The target was dTDP-6-deoxy-3,4-keto-hexulose from Candidatus Planktophila lacus.

Target sequence: MNDVLLQDLDVISDDRGQLTVIEIQKTFKILLSRVFFIQTDGLTTRGGHAHRLCNQIFICNSGSVNVLCSDSKEITNYYLQDSTFALFVPKGIWVELEFQSPALITVLCDQPYMEAEYIRDVESFNLEKSI

Starting antibody Fv, numbered sequentially along each chain (H: heavy, L: light; target residues have no prefix): VH: EVQLVESGGGLVQPGGSLRLSCAASGFDISDYAIHWVRQAPGKGLEWVASIRTSDGSTSYADSVKGRFTISADTSKNTAYLQMNSLRAEDTAVYYCARMAFLRFHLAFLYWGQGTLVTVSS VL: DIQMTQSPSSLSASVGDRVTITCRASQSIFDRLAWYQQKPGKAPKLLIYSASSLLSGVPSRFSGSRSGTDFTLTISSLQPEDFATYYCQQDDIYRNNRVTFGQGTKVEIK

Predicted starting complex, target first:
């Protein structure tokens, strides 16, 4: 997926734990507006939409997740685990999250919550991408 | 209208080579993965290989890895399956197929008519 | 690779019968399963995608369902044109869209 960026995270580890750093504006050139968290026991899916305006950055703080991204023609899987990567998913990309096991995910957004900018219907997404 | 037309099947001796073609129309193969699926006489469907021309990634079934090569020529809108070191168990009808994106899942909506490959002495 | 175990390998049924065919995935594939019908000498024809979504133009007597890793194709009232071989298919999107078909179920006239 050409516009999706997978970025290695700096993880500093010692006997007390781990510190993970994300330089949001420097690395991804967006201004943070909203953050939300997903916590799950696994064997479930989340997402199932695209955004007309919002760019998002996905970080798997604990566990793992498969982030399925589509431009309406192809689907590419991005595997995130244990604070190793940040995934930048630009507006206009359909995202579904698949959890095979327990996980904690942080999602960084450059837009406030606005239902009107969501595309929740795949048929609408496919139509908009064909224009 | 989306169409896929296979060609290049025929009779070949064990150890021989054959190249199958999949001519696409109604879409640009640079935008979609192209797959080969085969079916031995009286047997089930077996996925063989795929190519995604957008990033050049290829994937092969274990039964053909190292012997078959999938490729594409976007200027001719055609995909190819180069089959080397052919064995009797490669005897099958070979289908070219393309998936469609249907409710965020991919499924083989478009199939060619198939081309028969017979590997026999 | 994800294994798809399809059963039965064949069945005999009469027109009007309710027919049930199952596929089991060796691991969770969520709803990423399709069902195909194939008649002799023809390419497979897509019936159901995303486990339970009926392709436009496919008769409503066909339905699909999922429970965990178990998937079911049901024909509620078998018709003469439904005598065919049926296949399930998954795509392993985690592994570059590697595809696996079930071994097939031949539905024969009793």
């Amino acid at each position: 997926m050409n516009d999706v960026l997978l970025q290695d995270l700096d993880v500093i580890s010692d006997d007390r734990g781990q510190l993970t750093v994300i330089e949001i504006q420097k690395t991804f050139k967006i201004l943070l507006s909203r953050v939300f968290f997903i916590q799950t026991d696994g064997l479930t899916t989340r997402g199932g939409h695209a955004h007309r305006l919002c760019n998002q950055i996905f970080i798997c703080n604990s566990g793992s997740v498969n982030v399925l991204c589509s431009d309406s023609k192809e689907i590419t899987n991005y595997y995130l685990q244990d604070s190793t990567f940040a995934l930048f998913v630009p507006k206009g990309i359909w995202v579904e999250l698949e959890f095979q096991s327990p996980a904690l995910i942080t999602v960084l957004c450059d837009q406030p919550y606005m239902e009107a900018e969501y595309i929740r219907d795949v048929e609408s997404f496919n139509l908009e991408k064909s224009i | 209208e989306v169409q896929l037309v296979e060609s290049g099947g025929g009779l070949v001796q064990p150890g021989g080579s054959l190249r199958l073609s999949c001519a696409a129309s109604g879409f640009d193969i640079s935008d979609y993965a192209i797959h080969w699926v085969r079916q031995a006489p009286g047997k089930g469907l077996e996925w063989v290989a795929s190519i995604r021309t957008s990033d050049g990634s290829t994937s092969y079934a274990d039964s053909v890895k190292g012997r078959f090569t999938i490729s594409a020529d976007t200027s001719k809108n055609t995909a190819y399956l180069q089959m080397n070191s052919l064995r009797a168990e490669d005897t099958a009808v070979y289908y070219c197929a393309r998936m469609a994106f249907l409710r965020f899942h991919l499924a083989f909506l478009y199939w060619g008519q198939g081309t028969l490959v017979t590997v026999s002495s | 690779d994800i294994q798809m175990t399809q059963s039965p390998s064949s069945l005999s049924a009469s027109v009007g019968d309710r027919v049930t065919i199952t596929c089991r995935a060796s691991q969770s594939i969520f709803d990423r399963l399709a069902w195909y019908q194939q008649k002799p000498g023809k390419a497979p024809k897509l019936l159901i995608y995303s486990a339970s979504s009926l392709l436009s133009g496919v008769p409503s007597r066909f339905s699909g369902s999922r429970s965990g890793t178990d998937f079911t194709l049901t024909i509620s009232s078998l018709q003469p044109e439904d005598f065919a071989t049926y296949y399930c298919q998954q795509d392993d999107i985690y592994r570059n869209n590697r595809v696996t078909f079930g071994q097939g179920t031949k539905v024969e006239i009793k």

None of these binders was made or assayed, so all structures and effects on binding are computed predictions.

Carrying H:Ser54→Lys + H:Arg103→Val + L:Phe30→Lys, the binder was predicted to attach far less firmly. No reliable pose emerged. Originally, H:Ser54 hydrogen-bonded to Glu74, H:Arg103 grazed Val122, and L:Phe30 lay against Leu43, Thr44, Thr45, Glu98 and Gln100. Losing that broad aromatic contact may have been costly, but the three effects could not be separated. The starting design remained the template, the best design so far.

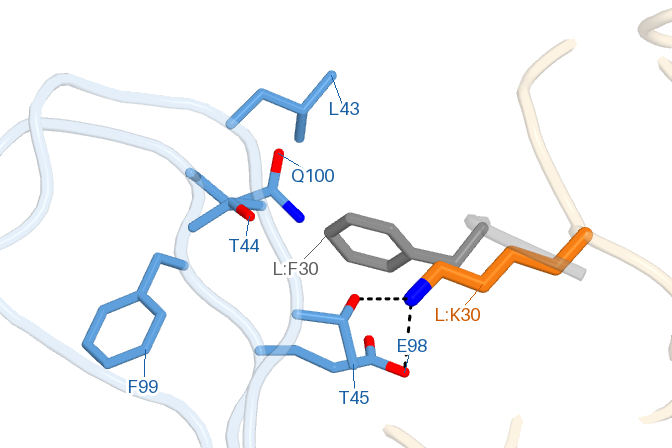
L:Phe30→Lys near Leu43, Thr45, Glu98 and Gln100, with the old side chain gray, the new one orange and target residues blue. These views use one predicted model apiece and draw its polar contacts as dashes; some don't hold up in repeat predictions, and the text doesn't count them.

In the H:Arg103→Gly variant, the modelled interaction was strengthened. Both residues only brushed Val122, so direct contacts did not explain the gain. Perhaps CDR-H3 settled more easily without a bulky, little-used side chain. This became the template.

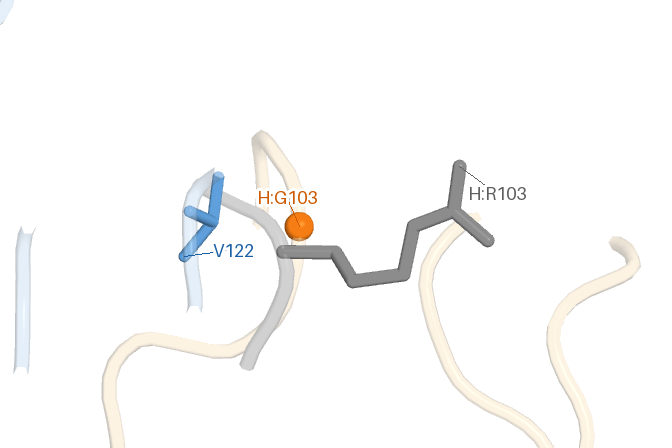
H:Arg103→Gly beside Val122.

H:Phe101→Tyr + H:Phe104→Ile + H:Leu106→Glu weakened predicted binding. H:Phe101 had packed against Ser70, Ser72, Ile75, Trp94, Val122 and Phe125. Tyrosine kept its backbone hydrogen bond to Asn126 but moved toward Lys73 and Glu74, leaving Trp94, Val122 and Phe125. H:Ile104 traded Gly48 and Trp94 for Leu68 while retaining Glu96, and H:Glu106 set a charge against nonpolar Ile75. The CDR-H2 contacts with Glu74 also loosened. New contacts elsewhere with Val122 and Glu123 apparently did not compensate, and the template stood.

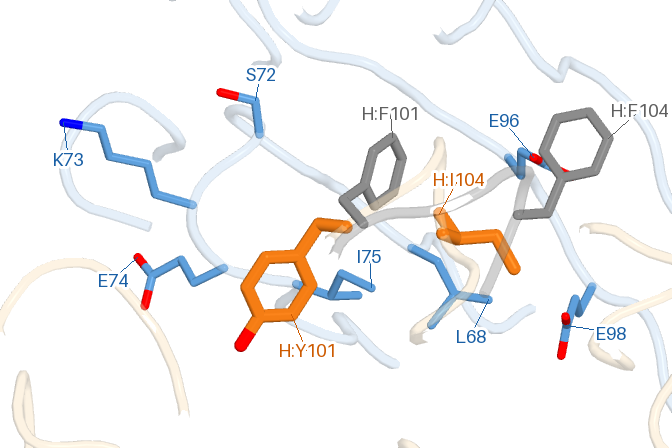
H:Phe101→Tyr and H:Phe104→Ile with Leu68, Ser72, Lys73, Ile75 and Glu96.

For H:Asp55→Thr + H:Leu106→Tyr + H:Ala107→Gly, the prediction was better binding. Where H:Leu106 had packed only on Ile75, tyrosine also reached Glu74 and hydrogen-bonded to the Ile75 backbone. H:Thr55 lightly touched Glu74, with one acidic group now gone from that neighbourhood, while position 107 made no steady contact before or after. H:Arg52 and H:Phe104 gained hydrogen bonds to Lys73 and Glu96, respectively, as H:Ser54 and L:Ser28 lost theirs. The tyrosine was a plausible contributor, though not isolated here. All three mutations entered the template.

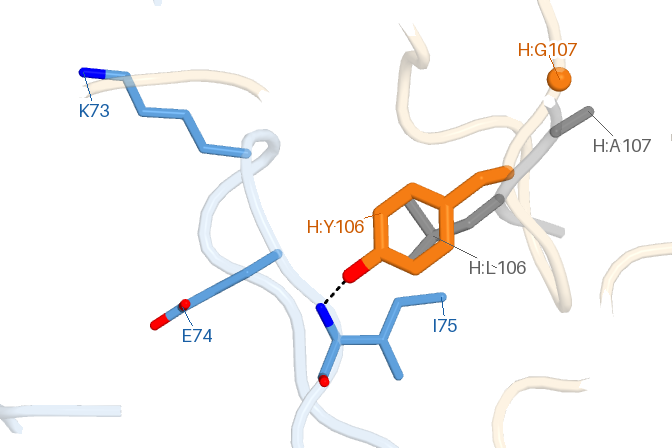
H:Leu106→Tyr and H:Ala107→Gly near Lys73, Glu74 and Ile75.

L:Ile93→Val seemed to hurt binding in the model. Both side chains packed on Leu68 from CDR-L3, so the contacts offered no clear explanation. Valine, one carbon smaller, may have filled the space less well. Isoleucine stayed.

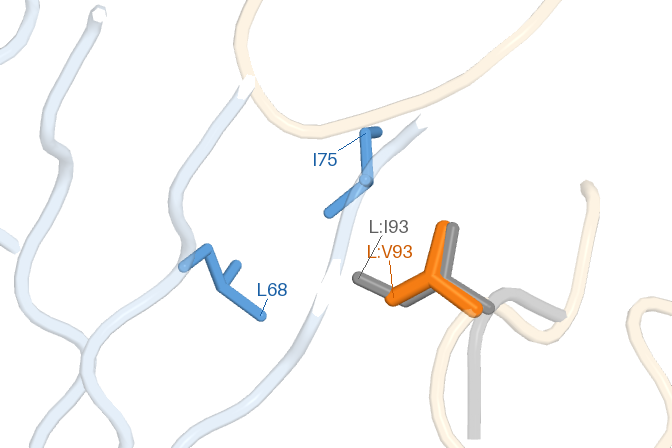
L:Ile93→Val with Leu68 and Ile75.

With H:Phe101→Tyr + L:Tyr49→Arg + L:Ser56→Thr, the binder was expected to hold much less firmly. The pose shifted, and H:Tyr101 again left the hydrophobic patch for Lys73 and Glu74, this time bonding to the Lys73 backbone. Its hydroxyl may have been unwelcome among the nonpolar residues. L:Arg49 lost the framework tyrosine's packing on Val122, and L:Thr56 lost the serine's hydrogen bonds to Glu123. With several contacts disturbed, no one mutation could be blamed, and none was kept.

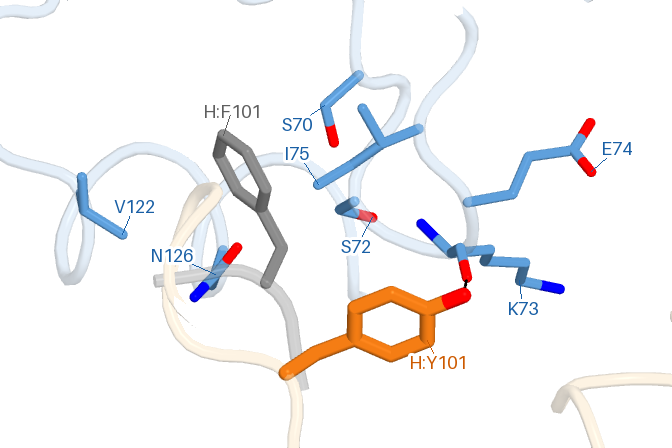
H:Phe101→Tyr with Ser72, Lys73, Glu74, Ile75, Val122 and Asn126.

In the H:Phe101→Val + L:Phe30→Met + L:Leu54→Phe variant, the computed interaction was greatly weakened. The complex could not be placed with confidence. Two extensively packed rings had been removed, while the added ring replaced a CDR-L2 leucine that hardly reached Glu123. Valine was probably too small to span Ile75 to Phe125, and methionine lacked a flat face for the Leu43–Thr45 strand, but neither was tried alone. The template was unchanged.

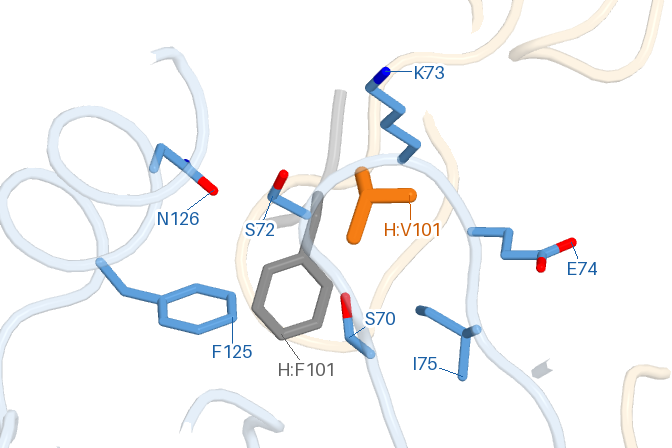
H:Phe101→Val with Ser70, Ser72, Ile75, Phe125 and Asn126.

H:Phe104→Asn strengthened predicted binding. The phenylalanine had packed on Thr45 and Glu96, with a backbone hydrogen bond to the latter. Asparagine kept only the Glu96 packing, while L:Leu55 gained contact with Glu123. The local contacts did not account for the improvement, although a small amide might suit this polar surface better than a ring. The variant became the template.

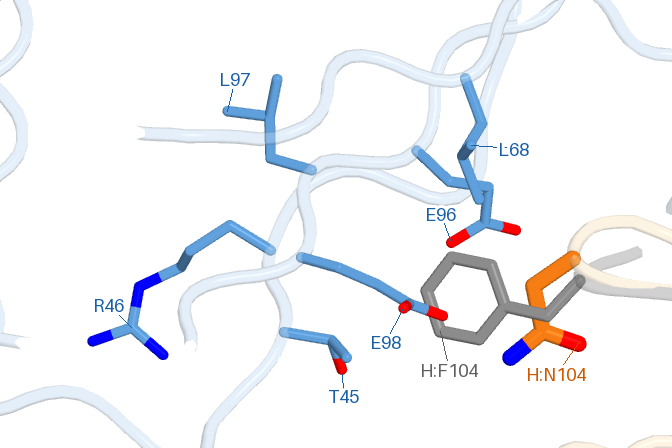
H:Phe104→Asn with Thr45, Leu68, Glu96 and Glu98.

L:Tyr94→Asp came out far worse in the prediction. The tyrosine had stretched across Asn66, Leu68, Asn77 and Glu98 and hydrogen-bonded to Glu98. Aspartate merely skimmed Leu43, and neighbouring L:Ile93 came off Leu68. A short carboxylate could not replace the ring and was probably repelled by Glu98, so tyrosine was retained.

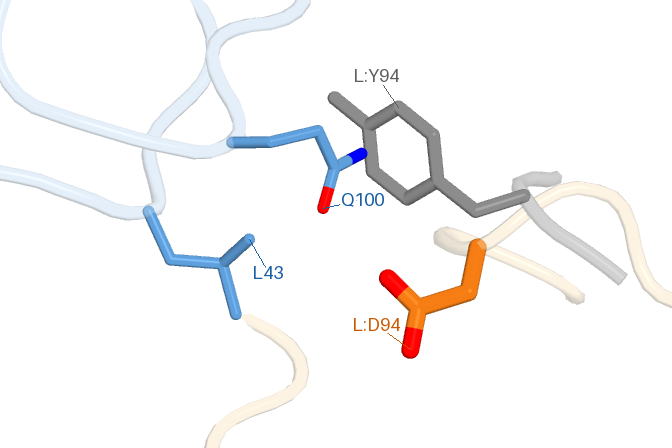
L:Tyr94→Asp with Leu43 and Gln100, the old binder laid onto the new pose.

H:Asn104→Phe + H:Tyr106→Phe + L:Ser56→Leu appeared to hurt modelled binding badly. H:Phe104 regained Thr45, but reversed a favourable mutation. H:Phe106 packed along Lys73, Glu74 and Ile75 without the hydrogen bond to the Ile75 backbone, and L:Leu56 held Glu123 through its backbone but no longer its side chain. L:Leu55 also left Glu123. Extra packing and a new H:Gly103 bond to Trp94 seemingly could not offset the loss of three polar groups, and the variant was dropped.

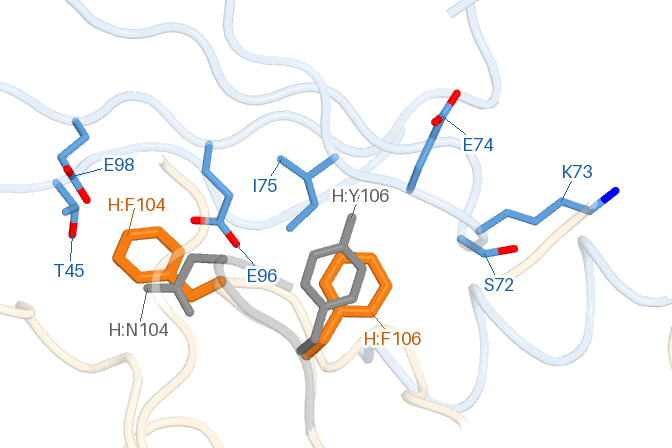
H:Tyr106→Phe and H:Asn104→Phe with Thr45, Lys73, Glu74, Ile75 and Glu96.

Carrying H:Arg52→Asn + L:Phe30→Leu + L:Ser56→Arg, the binder was predicted to attach far more weakly. No dependable binding mode was found. The mutations removed the CDR-H2 salt bridge to Glu74, the ring over Leu43–Thr45 and the hydroxyl that bonded to Glu123. Any of these losses could have mattered, and the template stayed as it was.

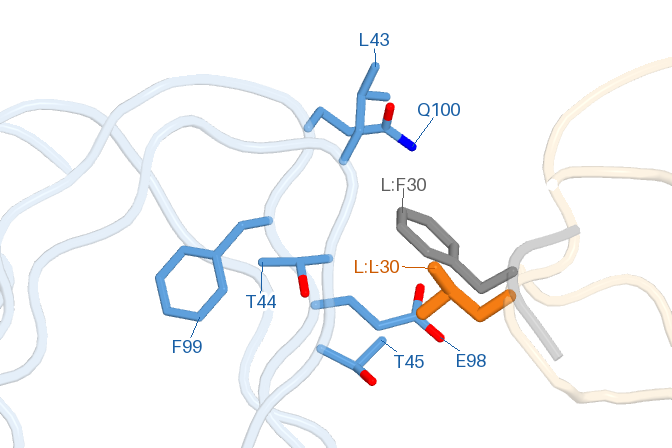
L:Phe30→Leu near Leu43, Thr45, Glu98 and Gln100, the variant laid onto the earlier design's pose.

In the H:Leu102→Met variant, the predicted interaction was sharply weakened. Leucine had only just reached Val122, methionine made no steady contact, and L:Leu55 lost Glu123. These small changes hardly explained so large an effect. Leucine, which may have helped shape CDR-H3, was kept.

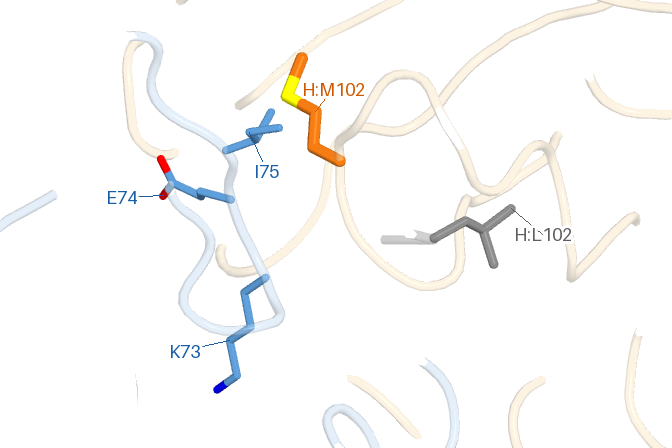
H:Leu102→Met with Lys73, Glu74 and Ile75, the old binder laid onto the new pose.

H:Tyr106→Gly greatly weakened computed binding. It left no credible pose and was discarded. Glycine could supply neither the packing on Glu74 and Ile75 nor the hydroxyl for the Ile75 backbone, and may also have loosened the loop. This single mutation supported the idea that the tyrosine anchored the template.

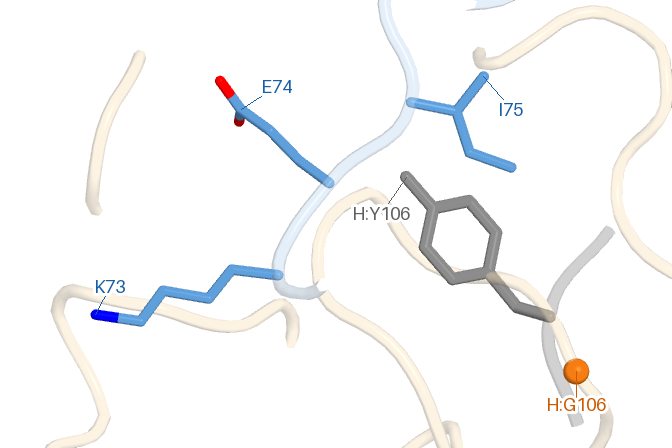
H:Tyr106→Gly with Lys73, Glu74 and Ile75, the variant laid onto the earlier design's pose.

For L:Ser56→Tyr, the forecast was much poorer binding. The model settled on no trustworthy complex. Serine had engaged Glu123 through both backbone and side chain, and tyrosine's hydroxyl probably sat too far out to do the same. Together with the threonine, leucine and arginine variants, this suggested a need for a small, unbranched donor. Serine stayed.

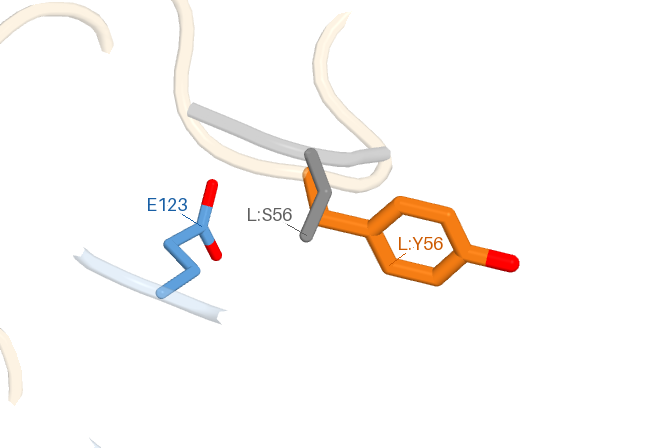
L:Ser56→Tyr beside Glu123, the variant laid onto the earlier design's pose.

L:Tyr49→Lys seemed to damage predicted binding severely. The binder's position became uncertain, and the mutation was not adopted. Although Asp121 and Glu123 might have attracted a lysine, the tyrosine's actual partner was nonpolar Val122. As with arginine earlier, a flexible cation was probably a poor substitute for the ring.

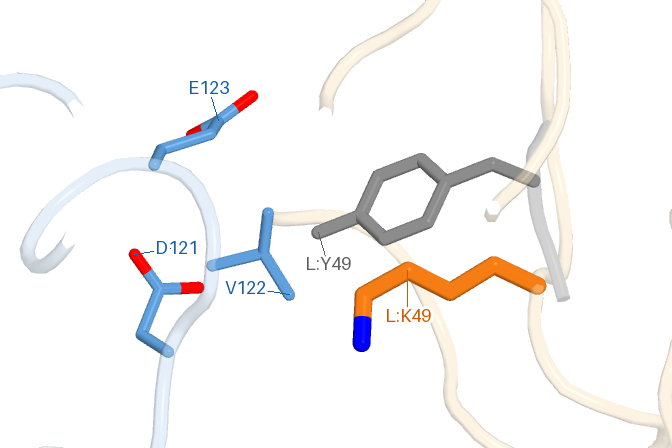
L:Tyr49→Lys with Asp121, Val122 and Glu123.

With H:Gly103→Leu, the binder was expected to attach far less firmly. No convincing pose remained. Glycine had lain at the edge of contact with Ile75, Trp94, Glu96 and Val122, and a branched side chain may have crowded this spot or strained the loop. The original, more flexible arginine had been accommodated, but it too did worse than glycine, which was retained.

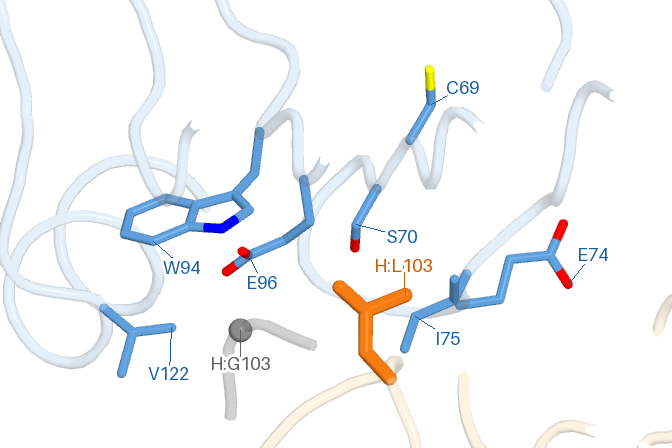
H:Gly103→Leu among Ile75, Trp94, Glu96 and Val122, the variant laid onto the earlier design's pose.

The best design overall was therefore the template carrying H:Asp55→Thr + H:Arg103→Gly + H:Phe104→Asn + H:Leu106→Tyr + H:Ala107→Gly. It had a confidently modelled interface and was predicted to bind far better than the start.

Final sequence: VH: EVQLVESGGGLVQPGGSLRLSCAASGFDISDYAIHWVRQAPGKGLEWVASIRTSTGSTSYADSVKGRFTISADTSKNTAYLQMNSLRAEDTAVYYCARMAFLGNHYGFLYWGQGTLVTVSS VL: DIQMTQSPSSLSASVGDRVTITCRASQSIFDRLAWYQQKPGKAPKLLIYSASSLLSGVPSRFSGSRSGTDFTLTISSLQPEDFATYYCQQDDIYRNNRVTFGQGTKVEIK

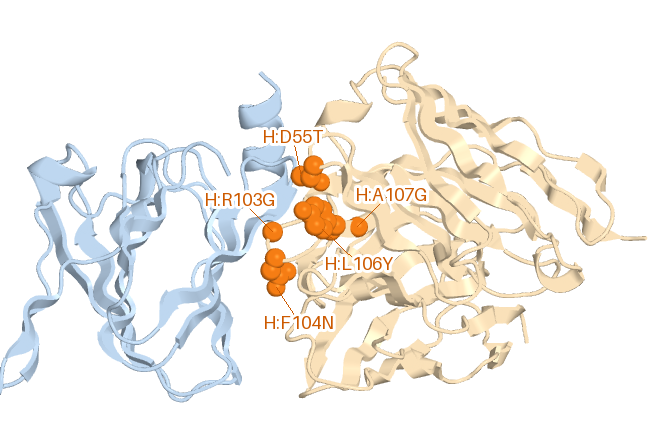
The whole final complex, with the target pale blue, the binder pale orange and side chains that differ from the start as orange spheres.

For this target, the predictions favoured aromatic anchors: H:Tyr106 along Glu74 and Ile75, L:Tyr94 across Leu68 and Glu98, and L:Tyr49 on Val122. Phenylalanine also looked preferable at H:101, in the Ile75, Trp94, Val122 and Phe125 patch, and at L:30, over Leu43–Thr45, though both were changed only alongside other residues. Around the anchors, the models preferred glycine at H:103, a small amide at H:104 and serine at L:56, with leucine at H:102 and isoleucine at L:93. Salt bridges from H:Asp31 to Lys73, H:Arg52 to Glu74 and L:Arg32 to Glu98 completed the interface, but were not probed singly. The predictions argued against replacing the anchoring rings with small or charged residues, removing the hydroxyls that bonded to Ile75, Glu98 and Glu123, and adding bulk at H:103 or L:56.